# Side chains at an interface: a minibinder for a Hymenobacter protein

The target was a polymerase nucleotidyl transferase domain-containing protein from Hymenobacter, possibly just one domain of it. All structures and binding outcomes here were computed, not measured.

Target sequence: MITEEQIQAIVQRIVAGYQPDRIILFGSYAYGTPTEDSDLDLLVIKAGIGPERAERAIAVRRLLRGAGAPMDILVRTPTEVATAAAVRFTIEAQALNEGRILYAAA

Starting design: MEELKKYIEEDEEELRQYKDFLEKLKNSPAFEKDEELIRFLESEIKKTKKQLKVAKEELKELQ

Modelled complex:
Amino acid sequence: MITEEQIQAIVQRIVAGYQPDRIILFGSYAYGTPTEDSDLDLLVIKAGIGPERAERAIAVRRLLRGAGAPMDILVRTPTEVATAAAVRFTIEAQALNEGRILYAAA
Amino acid sequence: MEELKKYIEEDEEELRQYKDFLEKLKNSPAFEKDEELIRFLESEIKKTKKQLKVAKEELKELQ
């Protein structure tokens, strides 16, 4: 299982390397009971990024090489999050409503 | 309805991008093969497919 110390280290690596606007923890680490097989679920929000969602997620995942944890990383613009949140069953809607904010830029 | 259709379109494009990247990574001896990245891509493909199934079922119920 991933510890709070490991989560904070992951957050700092993303902040240093990607300069996001916000990072939100969702899924079992945020509102469930995580197991050894649970992913660390992160929604990374940053304005002004390119349209290729897979490239964004891969860029962030590469910053975390060697972190030793299974991860789910979603990287979205504020506009994309708003569109997804309008659909009540989406992961983005749940992350915004029930997730834990790990980082917010000043 | 319109937001749901847009969500599905964006997820389908994301799925295509993950599959394309994974294939390029597996087929290129010039790229370093990163087991962590391969596992990440495979997991994201599986999760995106599941999200699309749910979203498409929801759209079908809305007409």
């Amino acid at each position: 299982m991933i510890t709070e110390e490991q989560i904070q280290a992951i957050v700092q690596r993303i902040v240093a390397g990607y300069q996001p606007d916000r990072i939100i923890l969702f899924g079992s680490y945020a509102y469930g009971t995580p197991t050894e097989d649970s992913d660390l679920d992160l929604l990374v929000i940053k304005a002004g990024i390119g349209p290729e969602r897979a490239e964004r997620a891969i860029a962030v995942r590469r910053l975390l090489r060697g972190a030793g944890a299974p991860m789910d990383i979603l990287v979205r613009t504020p506009t994309e999050v708003a569109t997804a949140a309008a659909v009540r069953f989406t992961i983005e809607a749940q992350a915004l409503n029930e997730g834990r904010i790990l980082y917010a830029a000043a | 309805m319109e937001e749901l259709k847009k969500y599905i379109e964006e997820d389908e494009e994301e799925l295509r991008q993950y599959k394309d990247f994974l294939e390029k990574l597996k087929n290129s001896p010039a790229f370093e093969k990163d087991e962590e990245l391969i596992r990440f891509l495979e997991s994201e493909i599986k999760k995106t497919k599941k999200q699309l199934k749910v979203a498409k079922e929801e759209l079908k119920e809305l007409q």

The 63-residue binder lay against the target as two helices joined by a loop. On its first helix, Tyr7 rested on target Ala84 and Thr90, while Glu10, Asp11 and Glu14 paired with target Arg53. On its second, Phe40 packed against target Ala57, Arg61, Met71 and Ile73, and Glu44 and Lys47 faced target Asp72.

Each trial made one or more swaps in the template, meaning the best design so far.

## Trial 1: E10R+E44K+K47P+E58H

In the binder, Glu10 formed a salt bridge with target Arg53, Glu44 sat near the like-charged target Asp72, Lys47 paired with target Asp39 and Asp72, and Glu58 touched target Phe89. Engineered into the template, these swaps were predicted to loosen binding.

Lys44 gained a salt bridge to target Asp72, but Arg10 brought positive charge beside target Arg53, and Pro47 made no lasting contact. Proline also disrupts helices, so these costs may have outweighed any gain. The starting design remained the template.

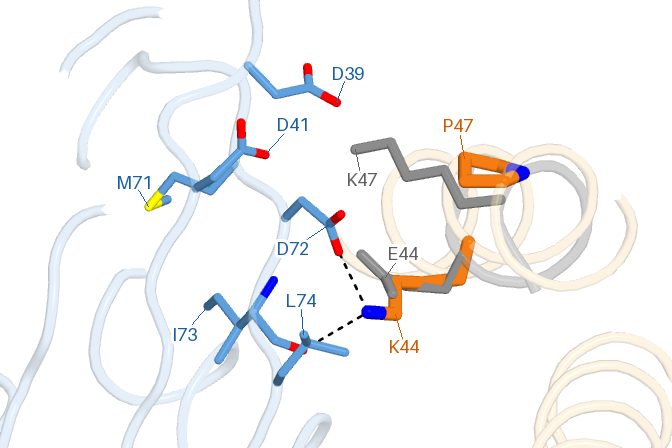
E44K and K47P near target Asp39, Asp72 and Ile73, with old side chains in gray, new ones in orange and target residues in blue. Here and below, any dashes link polar atoms that lie close in one sampled model; the discussion ignores those that don't recur across predictions.

## Trial 2: E44M

Binder Glu44, on the second helix, pressed its negative side chain against target Asp72. Per the model, binding after E44M moved upward.

Met44 packed on target Asp72 and Ile73, both in a strand. A flexible, uncharged side chain probably relieved repulsion while covering nonpolar surface. This design became the template.

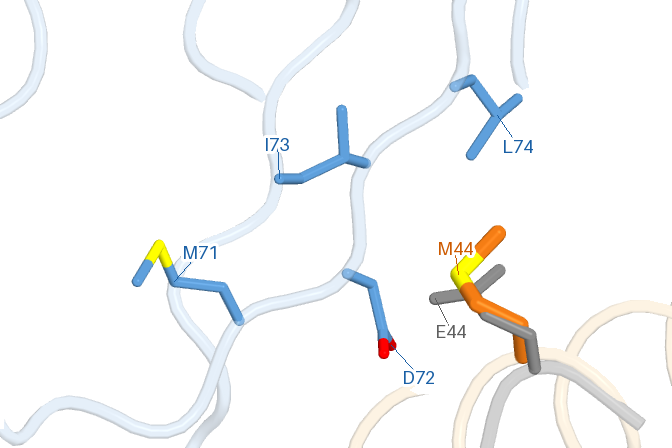
E44M beside target Asp72 and Ile73.

## Trial 3: F40V

Binder Phe40 lay across target Ala57, Arg61, Asp72 and Ile73, between a helix and a strand. Where F40V was made, predicted affinity fell sharply.

Val40 reached only target Arg61. The short, branched side chain apparently could not fill the space the ring had occupied, and the swap was dropped.

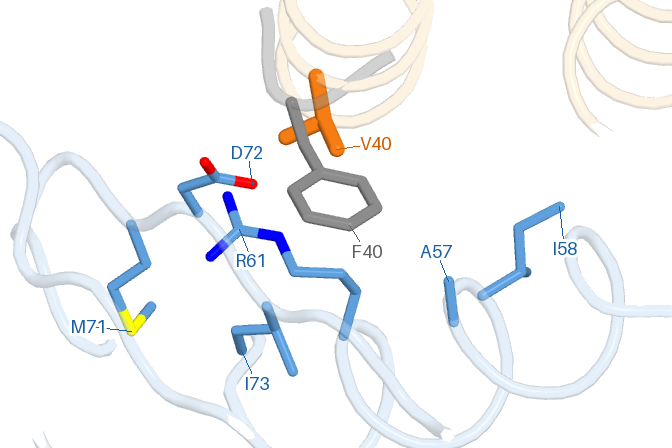
F40V among target Ala57, Arg61, Asp72 and Ile73.

## Trial 4: M44E+Q51E

On the binder's second helix, Met44 covered target Asp72 and Ile73, and Gln51 touched target Ile91. Introduced together, the swaps loosened predicted binding.

Glu51 kept its packing. Glu44 hydrogen-bonded to the backbone of target Ile73 but again placed negative charge beside target Asp72. Given trial 2, this reversal was the likely cause, though Q51E may have contributed. The template kept Met44.

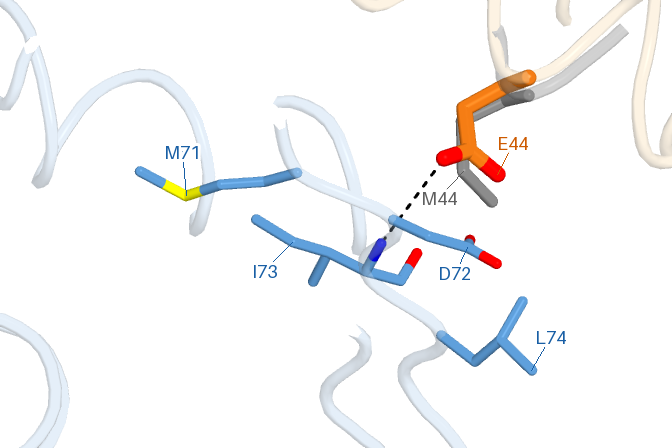
M44E next to target Asp72 and Ile73.

## Trial 5: E14G+E32K+F40Y+L41A

Binder Glu14 paired with target Arg53 and Arg76, and Glu32, in the loop, with target Arg62. Binder Phe40 spanned the helix and strand, while Leu41 touched target Ile58. Modelled binding after these swaps moved steeply downward.

Gly14, Lys32 and Ala41 all lost steady contact. Tyr40 still touched target Ala57 and Arg61, but traded its strand packing for a hydrogen bond to the backbone of target Ile73. With salt bridges and packing lost together, no single swap could be blamed. None was kept.

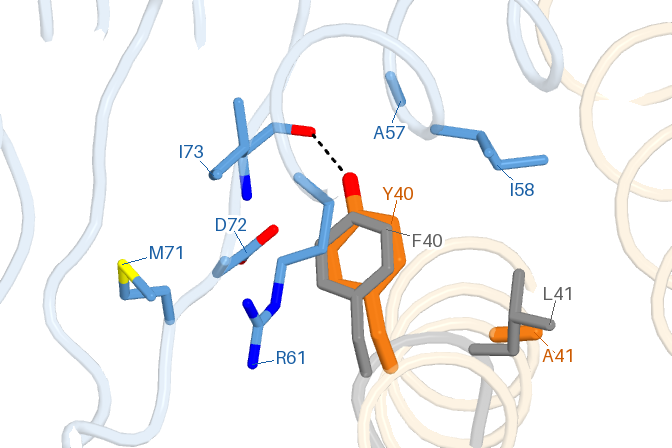
F40Y and L41A near target Ala57, Ile58, Arg61 and Ile73.

## Trial 6: L37Q

Binder Leu37, early in the second helix, packed on target Ile58. With L37Q in place, computed affinity was preserved.

Gln37 hydrogen-bonded to the backbone of target Ile58 and leaned on target Arg61. These contacts seemed to compensate for the lost nonpolar packing. The template retained leucine.

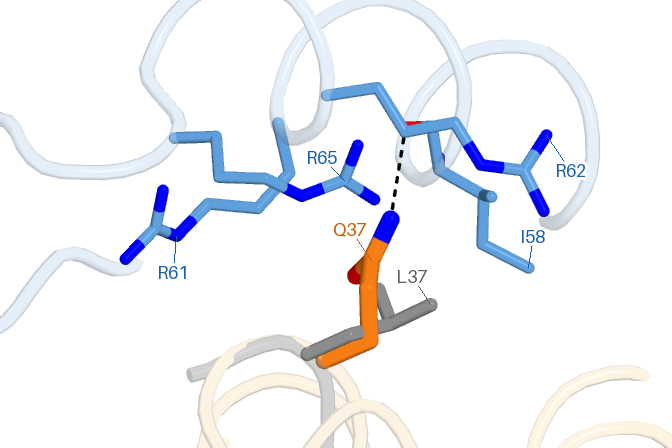
L37Q beside target Ile58 and Arg61.

## Trial 7: E10D+L37E

Binder Glu10 paired with target Arg53, and binder Leu37 rested on target Ile58. Built into the template, the swaps were predicted to preserve binding.

The shorter Asp10 kept the salt bridge, while Glu37 formed new ones with target Arg62 and Arg65. Exposed salt bridges often yield little, because both partners must shed water, which may explain the even exchange. The template was unchanged.

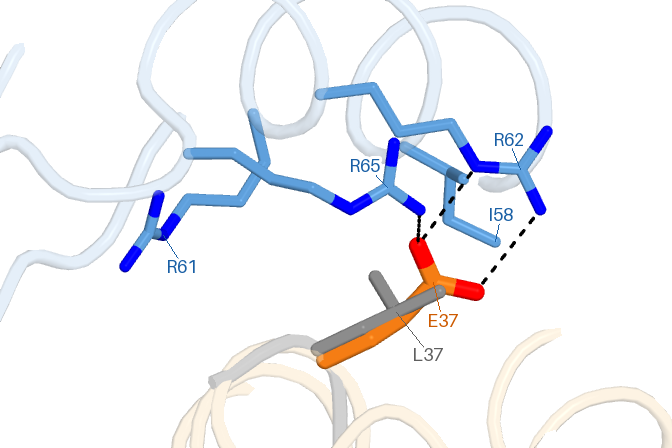
L37E near target Ile58, Arg62 and Arg65.

## Trial 8: E32D

From the binder's loop, Glu32 reached target Arg62. Per the model, binding after E32D moved neither up nor down.

Asp32, one carbon shorter, made no steady contact, suggesting that this salt bridge had contributed little. Glu32 stayed in the template.

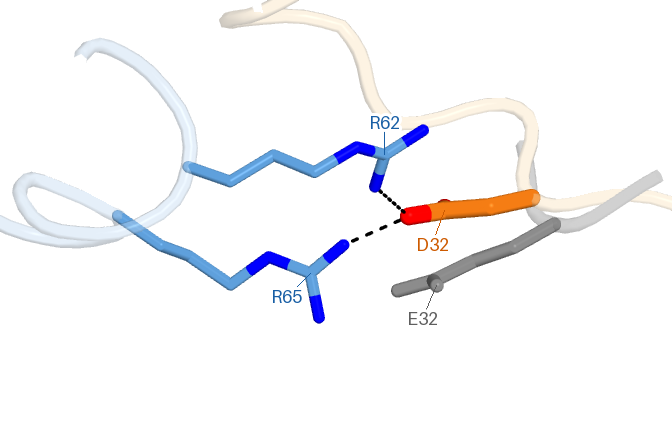
E32D near target Arg62 and Arg65.

## Trial 9: E23K+E58Q

Binder Glu23, on the first helix, had no regular partner, and Glu58, late in the second, touched target Phe89. Where both swaps were made, predicted affinity held steady.

Lys23 likewise stayed clear of the target. Gln58 kept the packing and added a hydrogen bond to the backbone of target Arg88, perhaps too exposed to matter. Neither swap was carried forward.

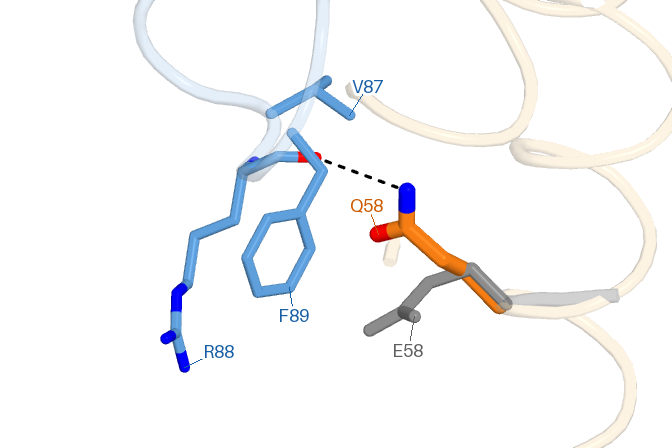
E58Q beside target Arg88 and Phe89.

## Trial 10: E32I+L37I+L41F+E58A

Binder Glu32 paired with target Arg62, binder Leu37 and Leu41 shared target Ile58, and binder Glu58 met target Phe89. Engineered into the template, these swaps weakened predicted binding.

Ile32 lost contact and Ala58 kept it, while Ile37 added packing on target Arg61 and Phe41 on target Ala54. Elsewhere, binder Tyr7, Glu10 and Gln17 lost contacts, hinting that the first helix had shifted. The contacts did not single out a cause, and the template stood.

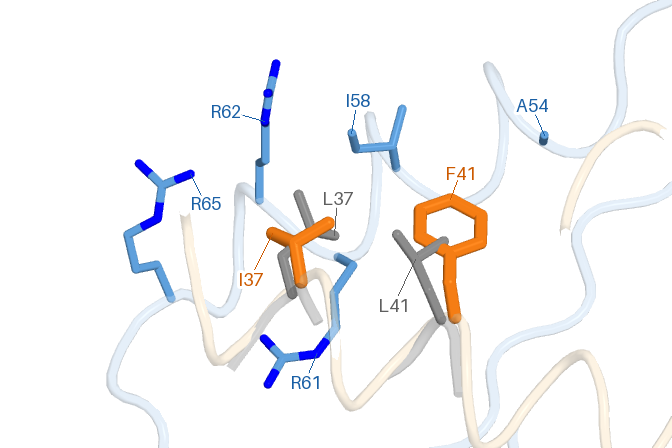
L37I and L41F around target Ala54, Ile58 and Arg61.

## Trial 11: Y18F+F21Y+F40M+K47D

Binder Tyr18 covered target Ala54 and Ala57, Phe21 touched target Ile58, and Phe40 reached across to the strand. Binder Lys47 paired with target Asp41 and Asp72 and packed on target Ile91. Modelled binding after these swaps moved far downward.

Phe18 and Tyr21 kept their packing, and Tyr21 added a hydrogen bond to target Arg62. However, Met40 touched only target Arg61, as valine had, and Asp47 set negative charge beside target Asp72. Either could plausibly account for the decline. All were discarded.

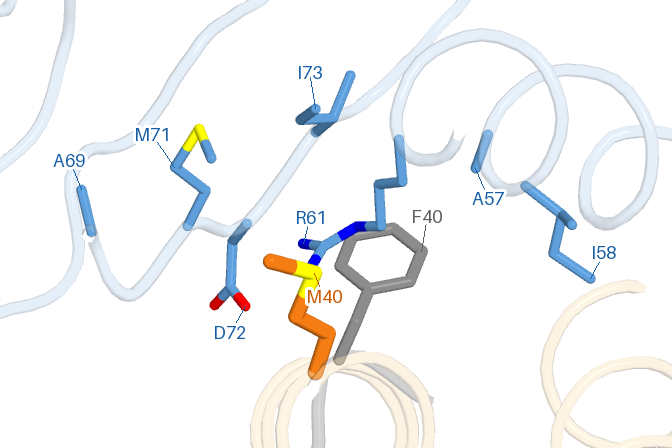
F40M among target Ala57, Arg61, Asp72 and Ile73.

## Trial 12: Y7F+D11N

Binder Tyr7 packed on target Ala84, Thr90 and Glu92, also hydrogen-bonding to the last. Binder Asp11 paired with target Arg53. Where Y7F+D11N was made, predicted affinity climbed.

Phe7 settled on target Ala84, Val87 and Thr90, while Asn11 only grazed target Arg53 and Arg76. A ring without a hydroxyl may have suited this largely nonpolar patch, and Asn11 may have eased crowding among the binder's acids. Their contributions could not be separated, and both entered the template.

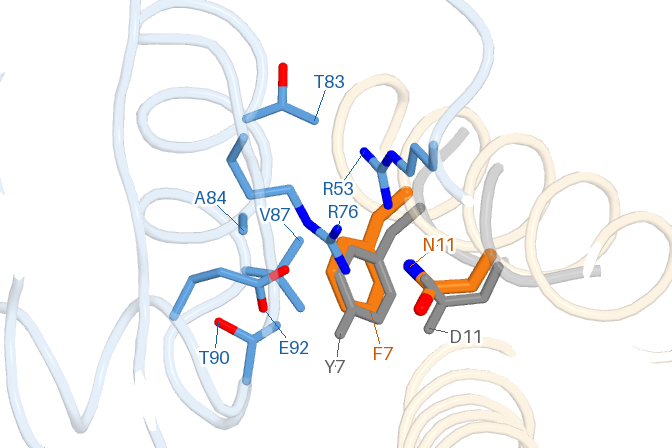
Y7F and D11N near target Arg53, Arg76, Ala84, Val87 and Thr90.

## Trial 13: L41F+E58Y

Binder Leu41 touched target Ile58, and binder Glu58 touched target Phe89. Added to the template, the swaps preserved computed binding.

Each new ring simply kept its predecessor's partner, so the extra bulk apparently found little more to grip. This also made L41F a less likely sole cause of the decline in trial 10. Neither swap was adopted.

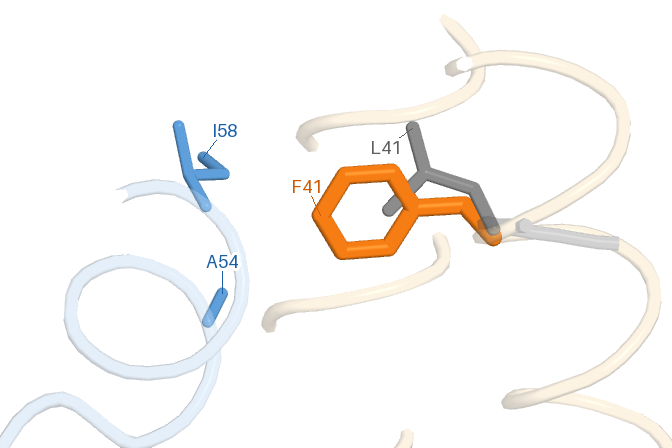
L41F beside target Ala54 and Ile58.

## Trial 14: F7L+Q17S

Binder Phe7 sat on target Ala84, Val87 and Thr90. Binder Gln17 packed on target Glu52 and Ala54, hydrogen-bonding to target Glu52 and the backbone of target Arg53 and Ala54. Per the model, binding after these swaps moved downward.

Leu7 touched target Phe89 and Thr90, leaving the rest of the patch, and Ser17 appeared too short to maintain the hydrogen bonds. Either loss could have been responsible. The template kept Phe7 and Gln17.

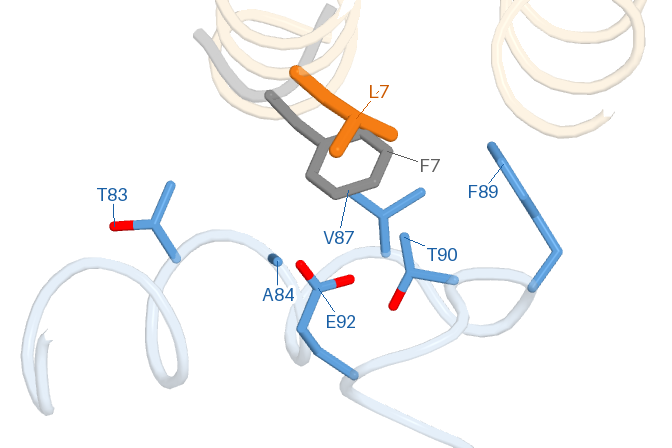
F7L near target Ala84, Val87, Phe89 and Thr90.

## Trial 15: E3D+E10D+I38M+K47L

Binder Glu3 touched target Ala86, Glu10 paired with target Arg53 but lay near target Glu80, and Ile38 had no steady partner. Binder Lys47 paired with target Asp41 and Asp72 and packed on target Ile91. With these swaps in place, predicted affinity rose.

Asp3 kept its contact, Met38 made none, and Asp10 held its salt bridge without approaching target Glu80. Leu47 gave up the salt bridges but packed on target Asp72 and Ile91, possibly covering them without the cost of burying a charge. No swap was isolated, and all passed into the template.

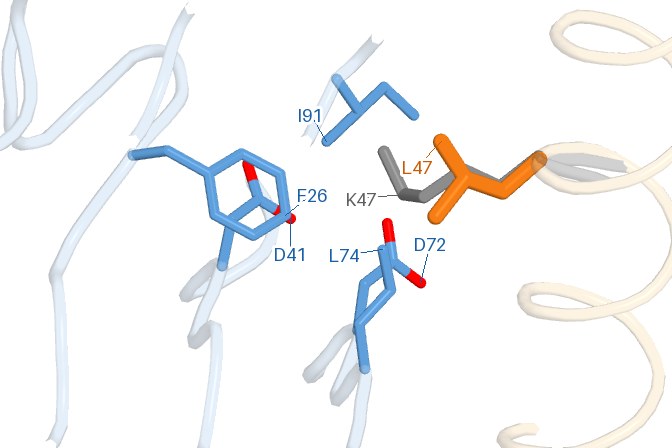
K47L among target Asp41, Asp72 and Ile91.

## Trial 16: E36D

Binder Glu36 packed on target Arg61 and Arg65, formed a salt bridge with the former, and hydrogen-bonded to the backbone of target Gly66. Engineered into the template, E36D was predicted to preserve binding.

Asp36 merely brushed target Arg61. The lost contacts did not explain the unchanged outcome, unless they had contributed little. Glu36 was retained.

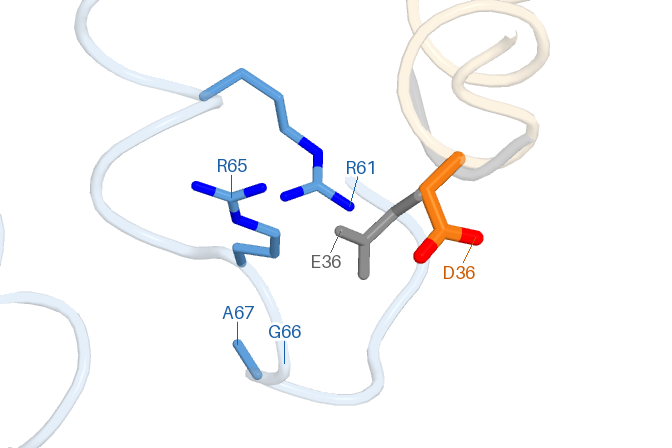
E36D near target Arg61, Arg65 and Gly66.

## The final design and what the target favored

The best design came from trial 15 and carried E3D+Y7F+E10D+D11N+I38M+E44M+K47L. Its predicted binding was far better than the starting design's, and its interface was modelled with confidence.

Final design: MEDLKKFIEDNEEELRQYKDFLEKLKNSPAFEKDEELMRFLESMIKLTKKQLKVAKEELKELQ

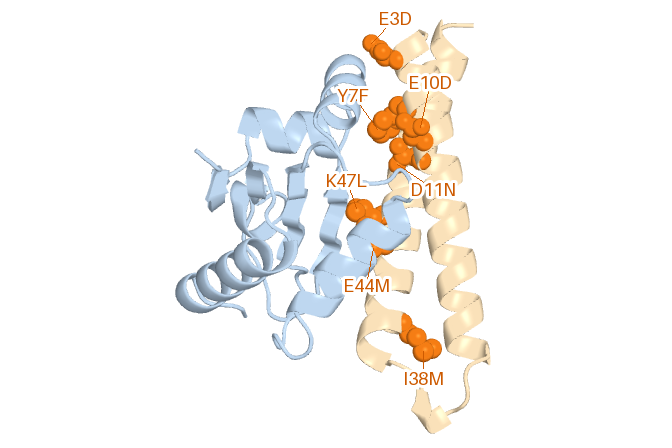
The whole final complex, with the target in pale blue, the binder in pale orange and side chains that differ from the start as orange spheres.

The predictions favored phenylalanine at binder position 40, spanning target Ala57, Arg61 and the strand from Met71 to Ile73. Every design that replaced it fared far worse, although only valine was tested alone. Beside it, methionine at binder position 44 gave the one isolated gain, and leucine at 47 belonged to a favored combination.

On the binder's first helix, the favored designs placed Phe7 on target Ala84, Val87 and Thr90, acids at 10 and 14 against target Arg53, and Gln17 within hydrogen-bonding reach of the nearby backbone. That evidence came from grouped swaps. Binder positions 32, 36, 37 and 58 tolerated changes without predicted benefit.

The predictions argued against shrinking binder Phe40 or putting an acid at binder position 44, beside target Asp72. Less directly, they disfavored acid or proline at binder position 47, positive charge facing target Arg53, and small side chains at binder positions 7, 14 and 17.